The target is the RQC P-site tRNA stabilizing factor from Clostridiales bacterium.

Target sequence: MRIDKFLKVSRIIKRRTIANEAADNGRISVNGKVVKPSYDIKINDIVEIKFGDQTSKFKITAIPTKQSVRTDEVAEMID

Starting nanobody, numbered sequentially: QVQLQESGGGLEQAGDSLRLSCAASGLTSRTGGAGWFRQAPGKEREFVAYIRLSDGSTYYTNSVKGRFTISRDNAKNTVYLQMNSLKPEDTAVYYCARALVWIGGYQPDDFSYWGQGTQVTVSS

In silico complex, binder last:
Amino acid sequence: MRIDKFLKVSRIIKRRTIANEAADNGRISVNGKVVKPSYDIKINDIVEIKFGDQTSKFKITAIPTKQSVRTDEVAEMID
Amino acid sequence: QVQLQESGGGLEQAGDSLRLSCAASGLTSRTGGAGWFRQAPGKEREFVAYIRLSDGSTYYTNSVKGRFTISRDNAKNTVYLQMNSLKPEDTAVYYCARALVWIGGYQPDDFSYWGQGTQVTVSS
């Protein structure tokens, strides 16, 4: 599953166009490396998203099987 | 289950104060933030206030600055909106919302989870 689709389906970034632009603009890192919107997610990937001075971090714990899921079904948000 | 529950709405007179609460369950992360929105009849849902849960930084729409205060109690997983100097124009259904990531703006679609709303009515 593409990371831009994962962000929408998991409700982390519900607008897929915004998720796509965030990755294209280098705001999304996986395991310390900036990724493209087409990056294929893996279970246990550590994702960081940076907007302005705010960073959000989470671990992918499952790959979604539906078009919309609760965040806690597929990700663990990291403080 | 992620659930947000607003409380504290009611009927007030202009100049009065009211405090809204939003209790969250099933969501304990302090990433992103919490916000309040309001929707008057026939209008779009509009941003009121936002608090960053990690450090407590606050942001307000211009029409409520100096009158409304958003705050949090992380131990209770609860966010508050203190509304002072109420005006009839503040009449709306108030919704709390949670964003897991801040994406540079405060549009309704930028928030992941929503409460069901609480009515605030201000008469002159």

All structures and binding outcomes here are computed rather than measured.

The first step pairs T28V in the binder's CDR1 with F111A in CDR3, and the model estimates that binding weakens. Position 28 only grazes the target either way, while Ala111 loses the backbone hydrogen bond to target Lys14. Hydrogen bonds to target Asp79 and Ser56 also go, though others form. Neither swap can be blamed alone.

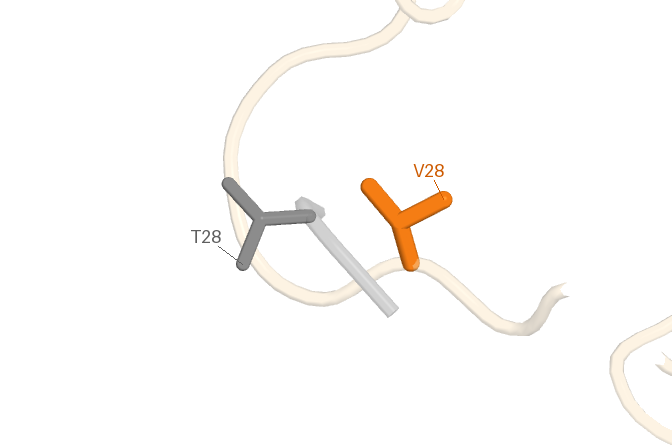
T28V, with no target residue near enough to draw; close-ups show old side chains in gray, new ones in orange and target residues in blue. These views use one predicted model apiece and draw its polar contacts as dashes; the text counts only contacts that most of the models share.

With L100F and I103L in CDR3, the starting design is predicted to bind far worse. Binder Leu100 originally rests against target Ile12, Thr71 and Met77, and binder Ile103 against target Ile13, Ile18 and Phe51. Both swaps stay hydrophobic, yet the variant cannot be placed reliably, suggesting that shape matters at one or both sites.

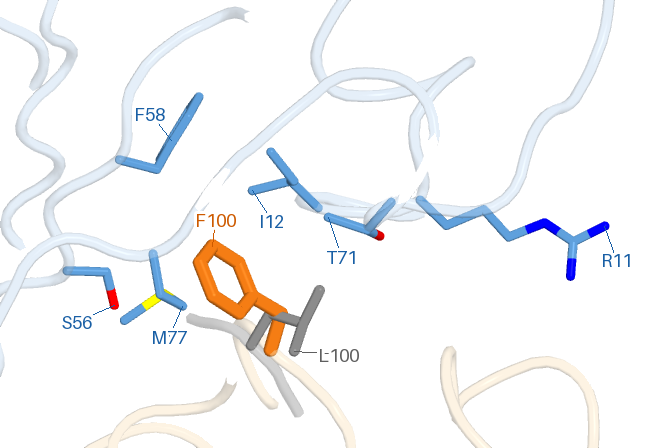
L100F near target Ile12, Ser56, Thr71 and Met77.

For predicted binding, D110E is strongly detrimental. Binder Asp110 forms a salt bridge with target Arg15. Glutamate keeps the charge but yields no dependable complex, so its extra length may be the problem.

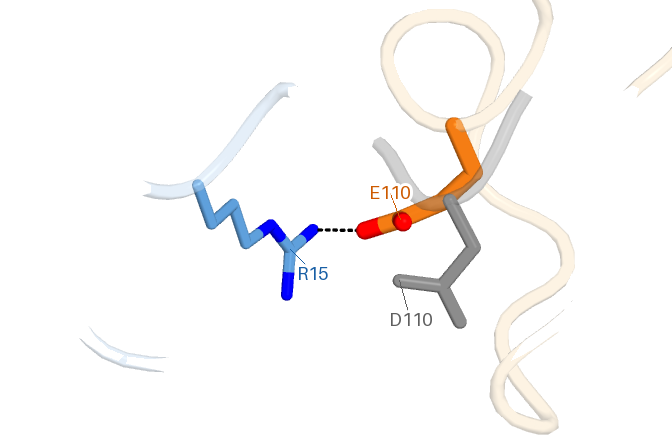
D110E beside target Arg15.

R30N in CDR1 is a large predicted impairment. Binder Arg30 lies against target Asp79 and makes a backbone hydrogen bond to it. The shorter, neutral asparagine hardly reaches that residue, and binder Ser29 loses its own hydrogen bond there.

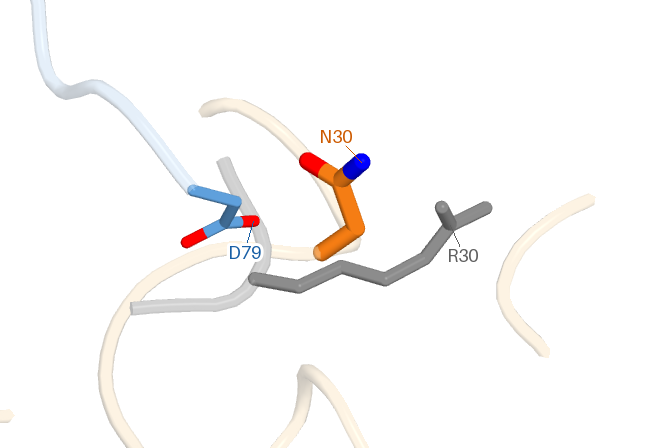
R30N beside target Asp79.

With R30K instead, the design is expected to be an inferior binder. Lysine still lies against target Asp79 but lacks the backbone hydrogen bond. A long, positive side chain seems to preserve only part of what arginine offers.

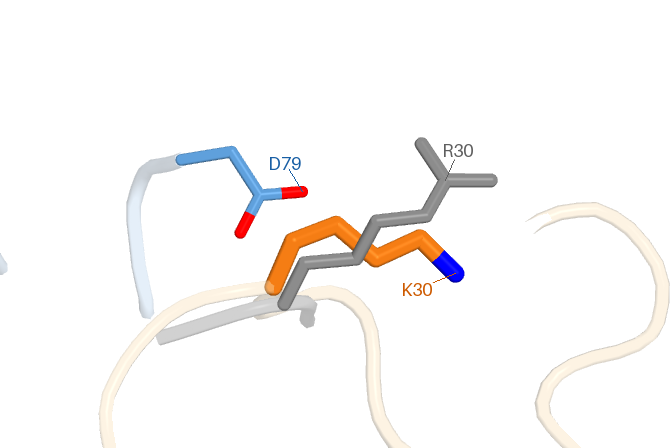
R30K beside target Asp79.

The model estimates that S112Y sharply diminishes binding. Binder Ser112 sits against target Arg11 and hydrogen-bonds to its backbone. Tyrosine leaves the binding mode uncertain, perhaps because a ring cannot fit so close to the target's main chain.

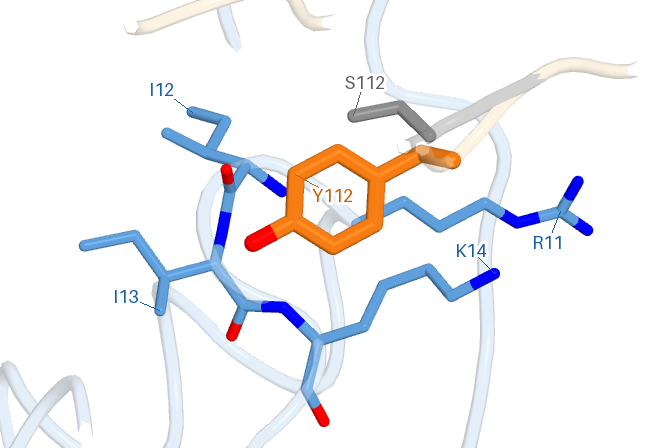
S112Y laid onto the earlier design's pose, with target Arg11, Ile12, Ile13 and Lys14.

With Y50E in CDR2 and F111Y in CDR3, the binder is predicted to bind much worse. Binder Tyr50 only brushes target Gln54, and glutamate finds no lasting partner. Binder Tyr111 keeps the backbone bond to target Lys14. Elsewhere, contact with target Gln54 grows while hydrogen bonds to target Asp79 and Ser56 disappear, so the harm may be indirect.

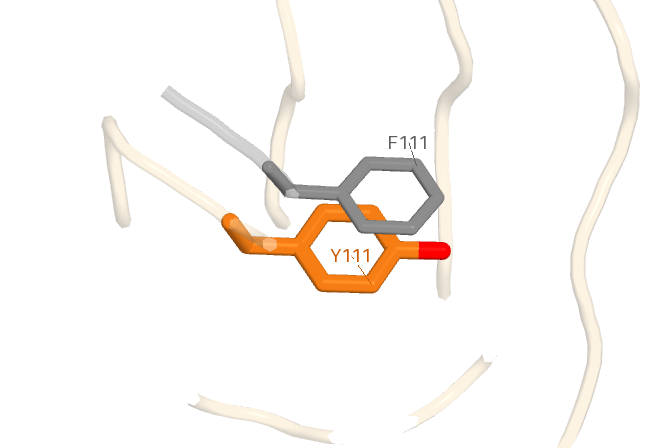
F111Y, with no target residue near enough to draw.

For modelled binding, S112R is highly detrimental. Serine's close approach to target Arg11 gives way to an unresolved complex. Charge repulsion could contribute, but bulk would explain both this step and the tyrosine result.

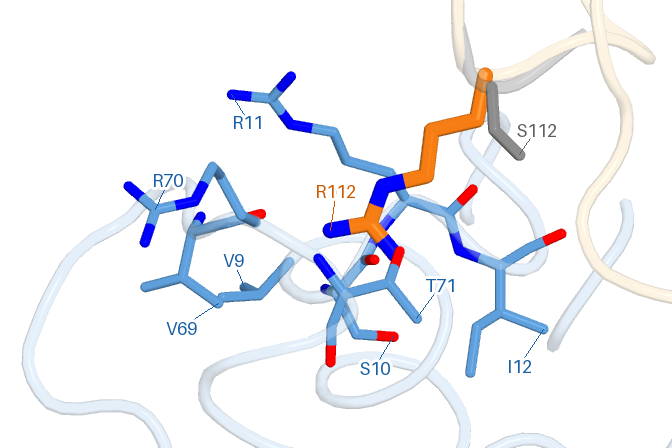
S112R laid onto the earlier design's pose, near target Arg11, Ile12, Arg70 and Thr71.

R52F in CDR2 with W102F in CDR3 is a predicted improvement, and the pair is carried forward as the best design so far. Binder position 52 gives up a salt bridge to target Asp53 but stays against target Gln54. Binder Phe102 meets target Phe51 and Gln54, as tryptophan did. Binder Asp55 gains a hydrogen bond to target Gln54, and binder Val101 shifts from target Ile49 and Phe51 to Ile12 and Ile13. The loops may settle better, though the credit cannot be divided between the swaps.

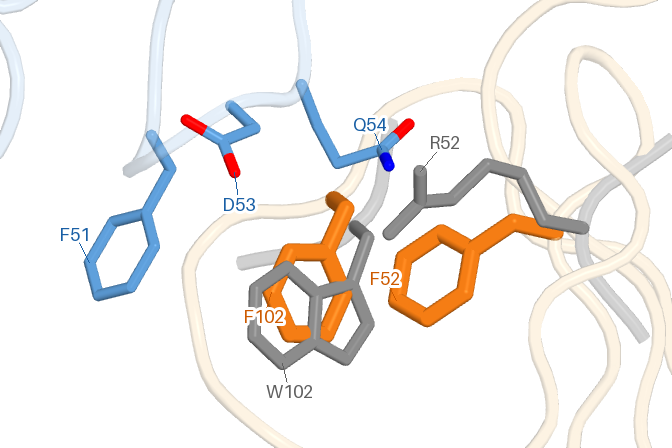
W102F and R52F with target Phe51, Asp53 and Gln54.

With T31N added in CDR1, the design is expected to be a superior binder and becomes the best design so far. Threonine simply rests on target Ser56. Asparagine keeps that contact, reaches target Met77 and hydrogen-bonds to the backbone of target Lys57 and Ile78. Its amide, both donor and acceptor, plausibly suits these strands.

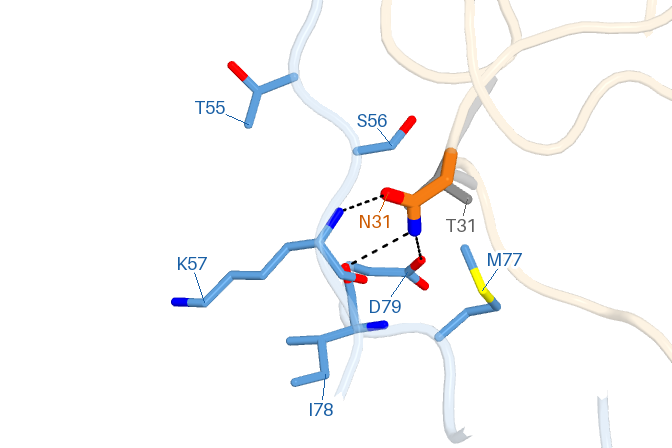
T31N among target Ser56, Lys57, Met77, Ile78 and Asp79.

On this new base, the model estimates that F52K greatly reduces binding. Binder Phe52 lies against target Gln54, whereas lysine gives no trustworthy placement. Arginine was accommodated here, so charge alone is an unlikely cause; lysine may lack the flat surface the other two share.

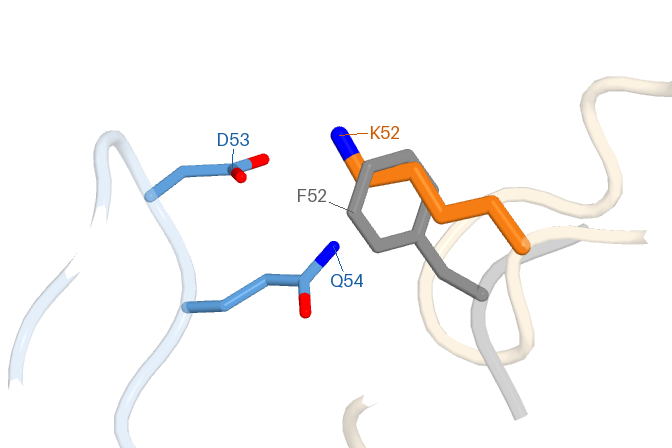
F52K beside target Asp53 and Gln54.

With S112E in place, the binder is predicted to bind far worse. Glutamate still touches target Arg11 but loses the hydrogen bond to its backbone, and neighbouring binder Tyr113 loses its hydrogen bonds to target Thr71. Aromatic, positive and negative replacements all fare badly, which points to a need for serine's small size and hydroxyl.

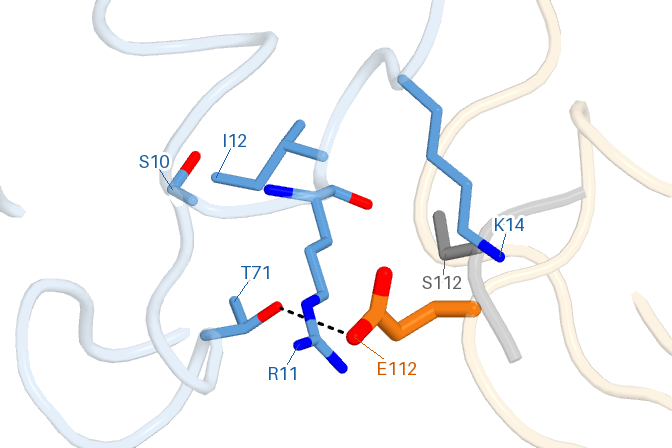
S112E near target Arg11, Ile12, Lys14 and Thr71.

For predicted binding, L100F on its own is strongly detrimental. The ring keeps contact with target Thr71 and Met77, and the backbone bond to target Ser56 survives, but packing against target Ile12 is lost. Binder Asn31, Phe102 and Tyr113 also shed contacts, despite gains elsewhere with target Asp72 and Arg15. The larger side chain may push the interface out of register.

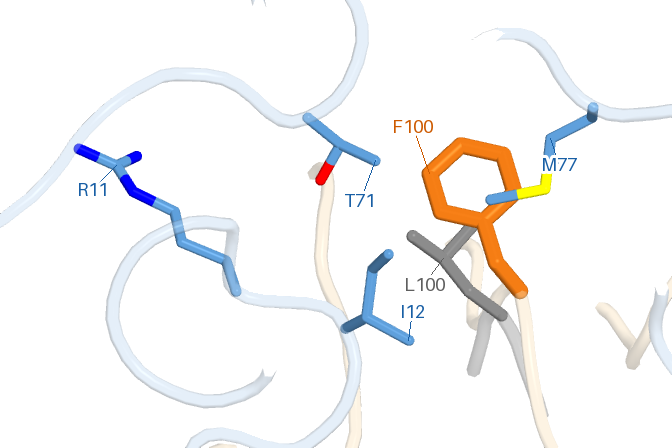
L100F with target Arg11, Ile12, Thr71 and Met77.

F102L is a large computed impairment. Binder Phe102 leans on target Phe51 and Gln54, and with leucine no convincing complex emerges. Since tryptophan also makes those contacts, the site appears to prefer an aromatic ring.

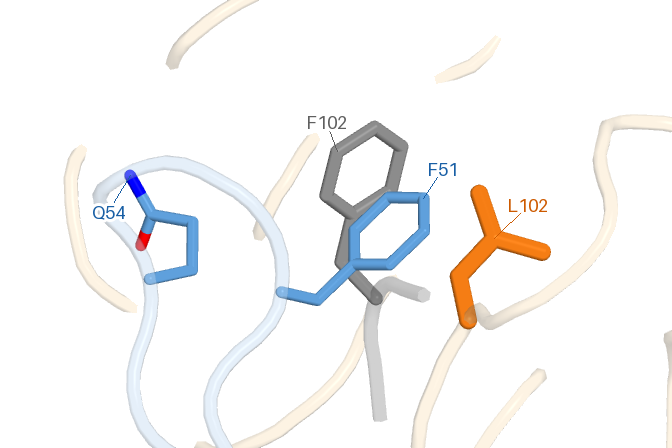
F102L beside target Phe51 and Gln54.

With I103L as the only swap, the design is expected to be a stronger binder, and it becomes the best design so far. Binder Ile103 at this stage contacts target Ile18, whereas leucine reaches target Ile13, Ala22 and Phe51. Moving the branch outward probably fits this hydrophobic patch better. In hindsight, L100F is the likelier culprit in their earlier pairing, although the background differed.

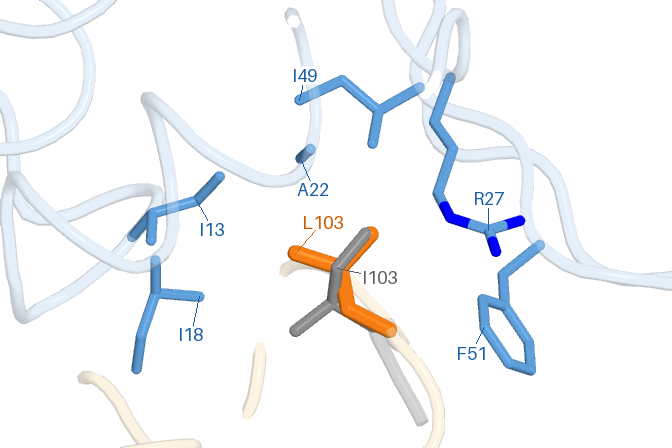
I103L among target Ile13, Ile18, Ala22 and Phe51.

The model estimates that F111L sharply lowers binding. Binder Phe111 only skims target Lys14, yet the leucine variant has no reliable bound arrangement. The contacts do not explain this; the ring might support the shape of CDR3.

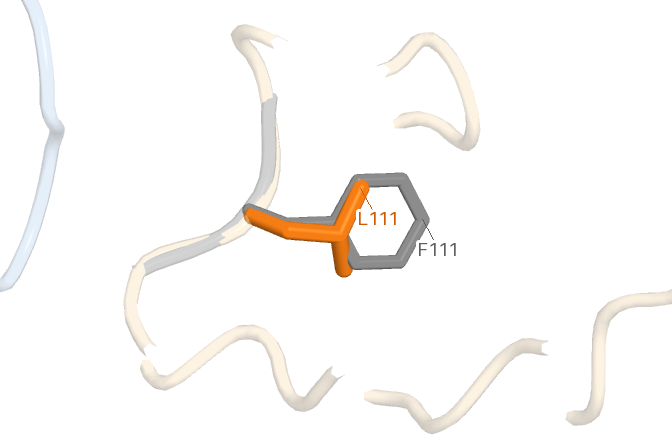
F111L laid onto the earlier design's pose, with no target residue near enough to draw.

With Y113W in place, the binder is predicted to bind much worse. Binder Tyr113 lies against target Arg11 and hydrogen-bonds to target Thr71, including its backbone. Tryptophan is bulkier and has no hydroxyl, either of which could explain why its complex stays unresolved.

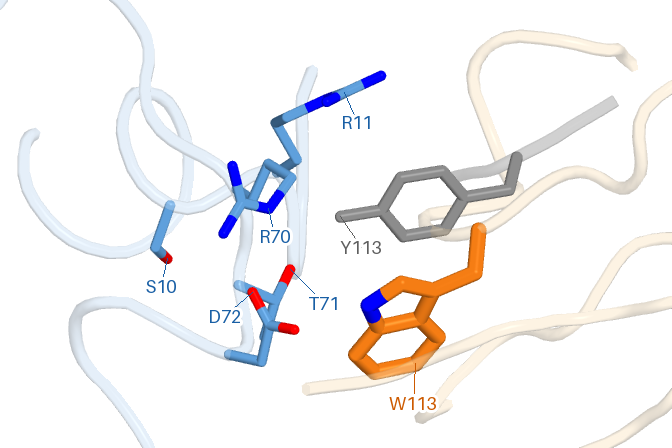
Y113W near target Arg11, Arg70, Thr71 and Asp72.

For modelled binding, L103Y is highly detrimental. Tyrosine keeps contact with target Ala22 and Phe51, adds Ile18 and Arg27, and hydrogen-bonds to the Ala22 backbone. However, it leaves target Ile13, and binder Arg30 loses a salt bridge with target Asp79. The added contacts apparently do not make up for a poorer fit.

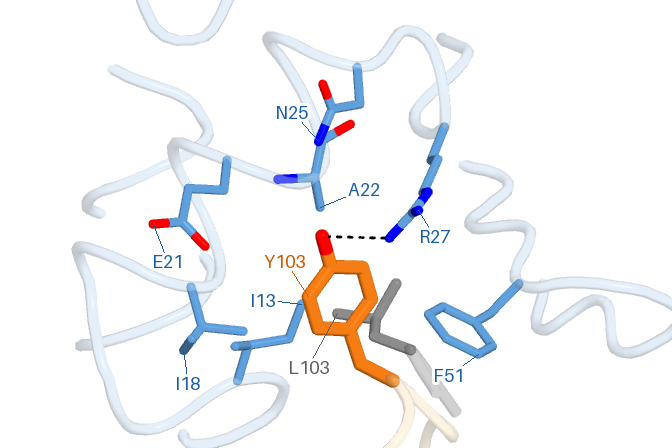
L103Y among target Ile13, Ile18, Ala22, Arg27 and Phe51.

The best design overall carries T31N, R52F, W102F and I103L. Its interface is modelled with confidence, and it is predicted to bind far better than the start.

Final sequence: QVQLQESGGGLEQAGDSLRLSCAASGLTSRNGGAGWFRQAPGKEREFVAYIFLSDGSTYYTNSVKGRFTISRDNAKNTVYLQMNSLKPEDTAVYYCARALVFLGGYQPDDFSYWGQGTQVTVSS

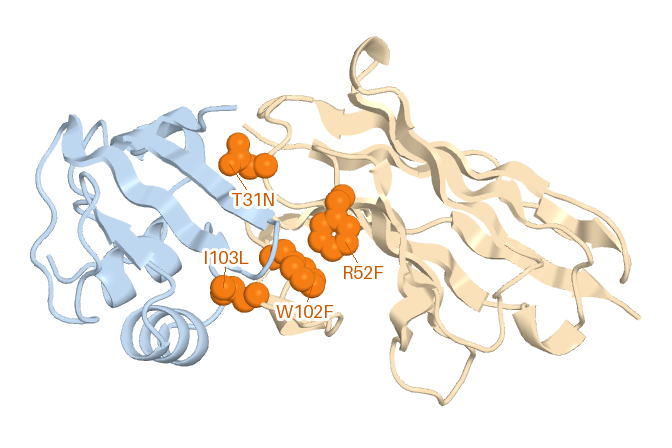
The final complex, with the target in pale blue, the binder in pale orange and side chains that differ from the start as orange spheres.

The predictions favor a closely sized hydrophobic run in CDR3. Binder Leu100 meets target Ile12 and Thr71, while binder Val101, Phe102 and Leu103 cover the patch around target Ile13, Ala22, Ile49 and Phe51. Position 102 appears to need a ring, whereas 100 and 103 do better with leucine than with the aromatics tried. Binder Phe52 against target Gln54 is favored in combination with binder Phe102.

Around that core, the predictions favor polar groups that reach the target's backbone: binder Asn31 at target Lys57 and Ile78, a small binder Ser112 at target Arg11 and Ile12, and binder Tyr113 at target Thr71. They also favor keeping binder Arg30 at target Asp79, along with binder Asp110 and Phe111, although those two make no steady target contact in the final model. They argue against larger residues at 112, lysine at 52, and assuming that conservative swaps such as R30K, D110E or Y113W are harmless.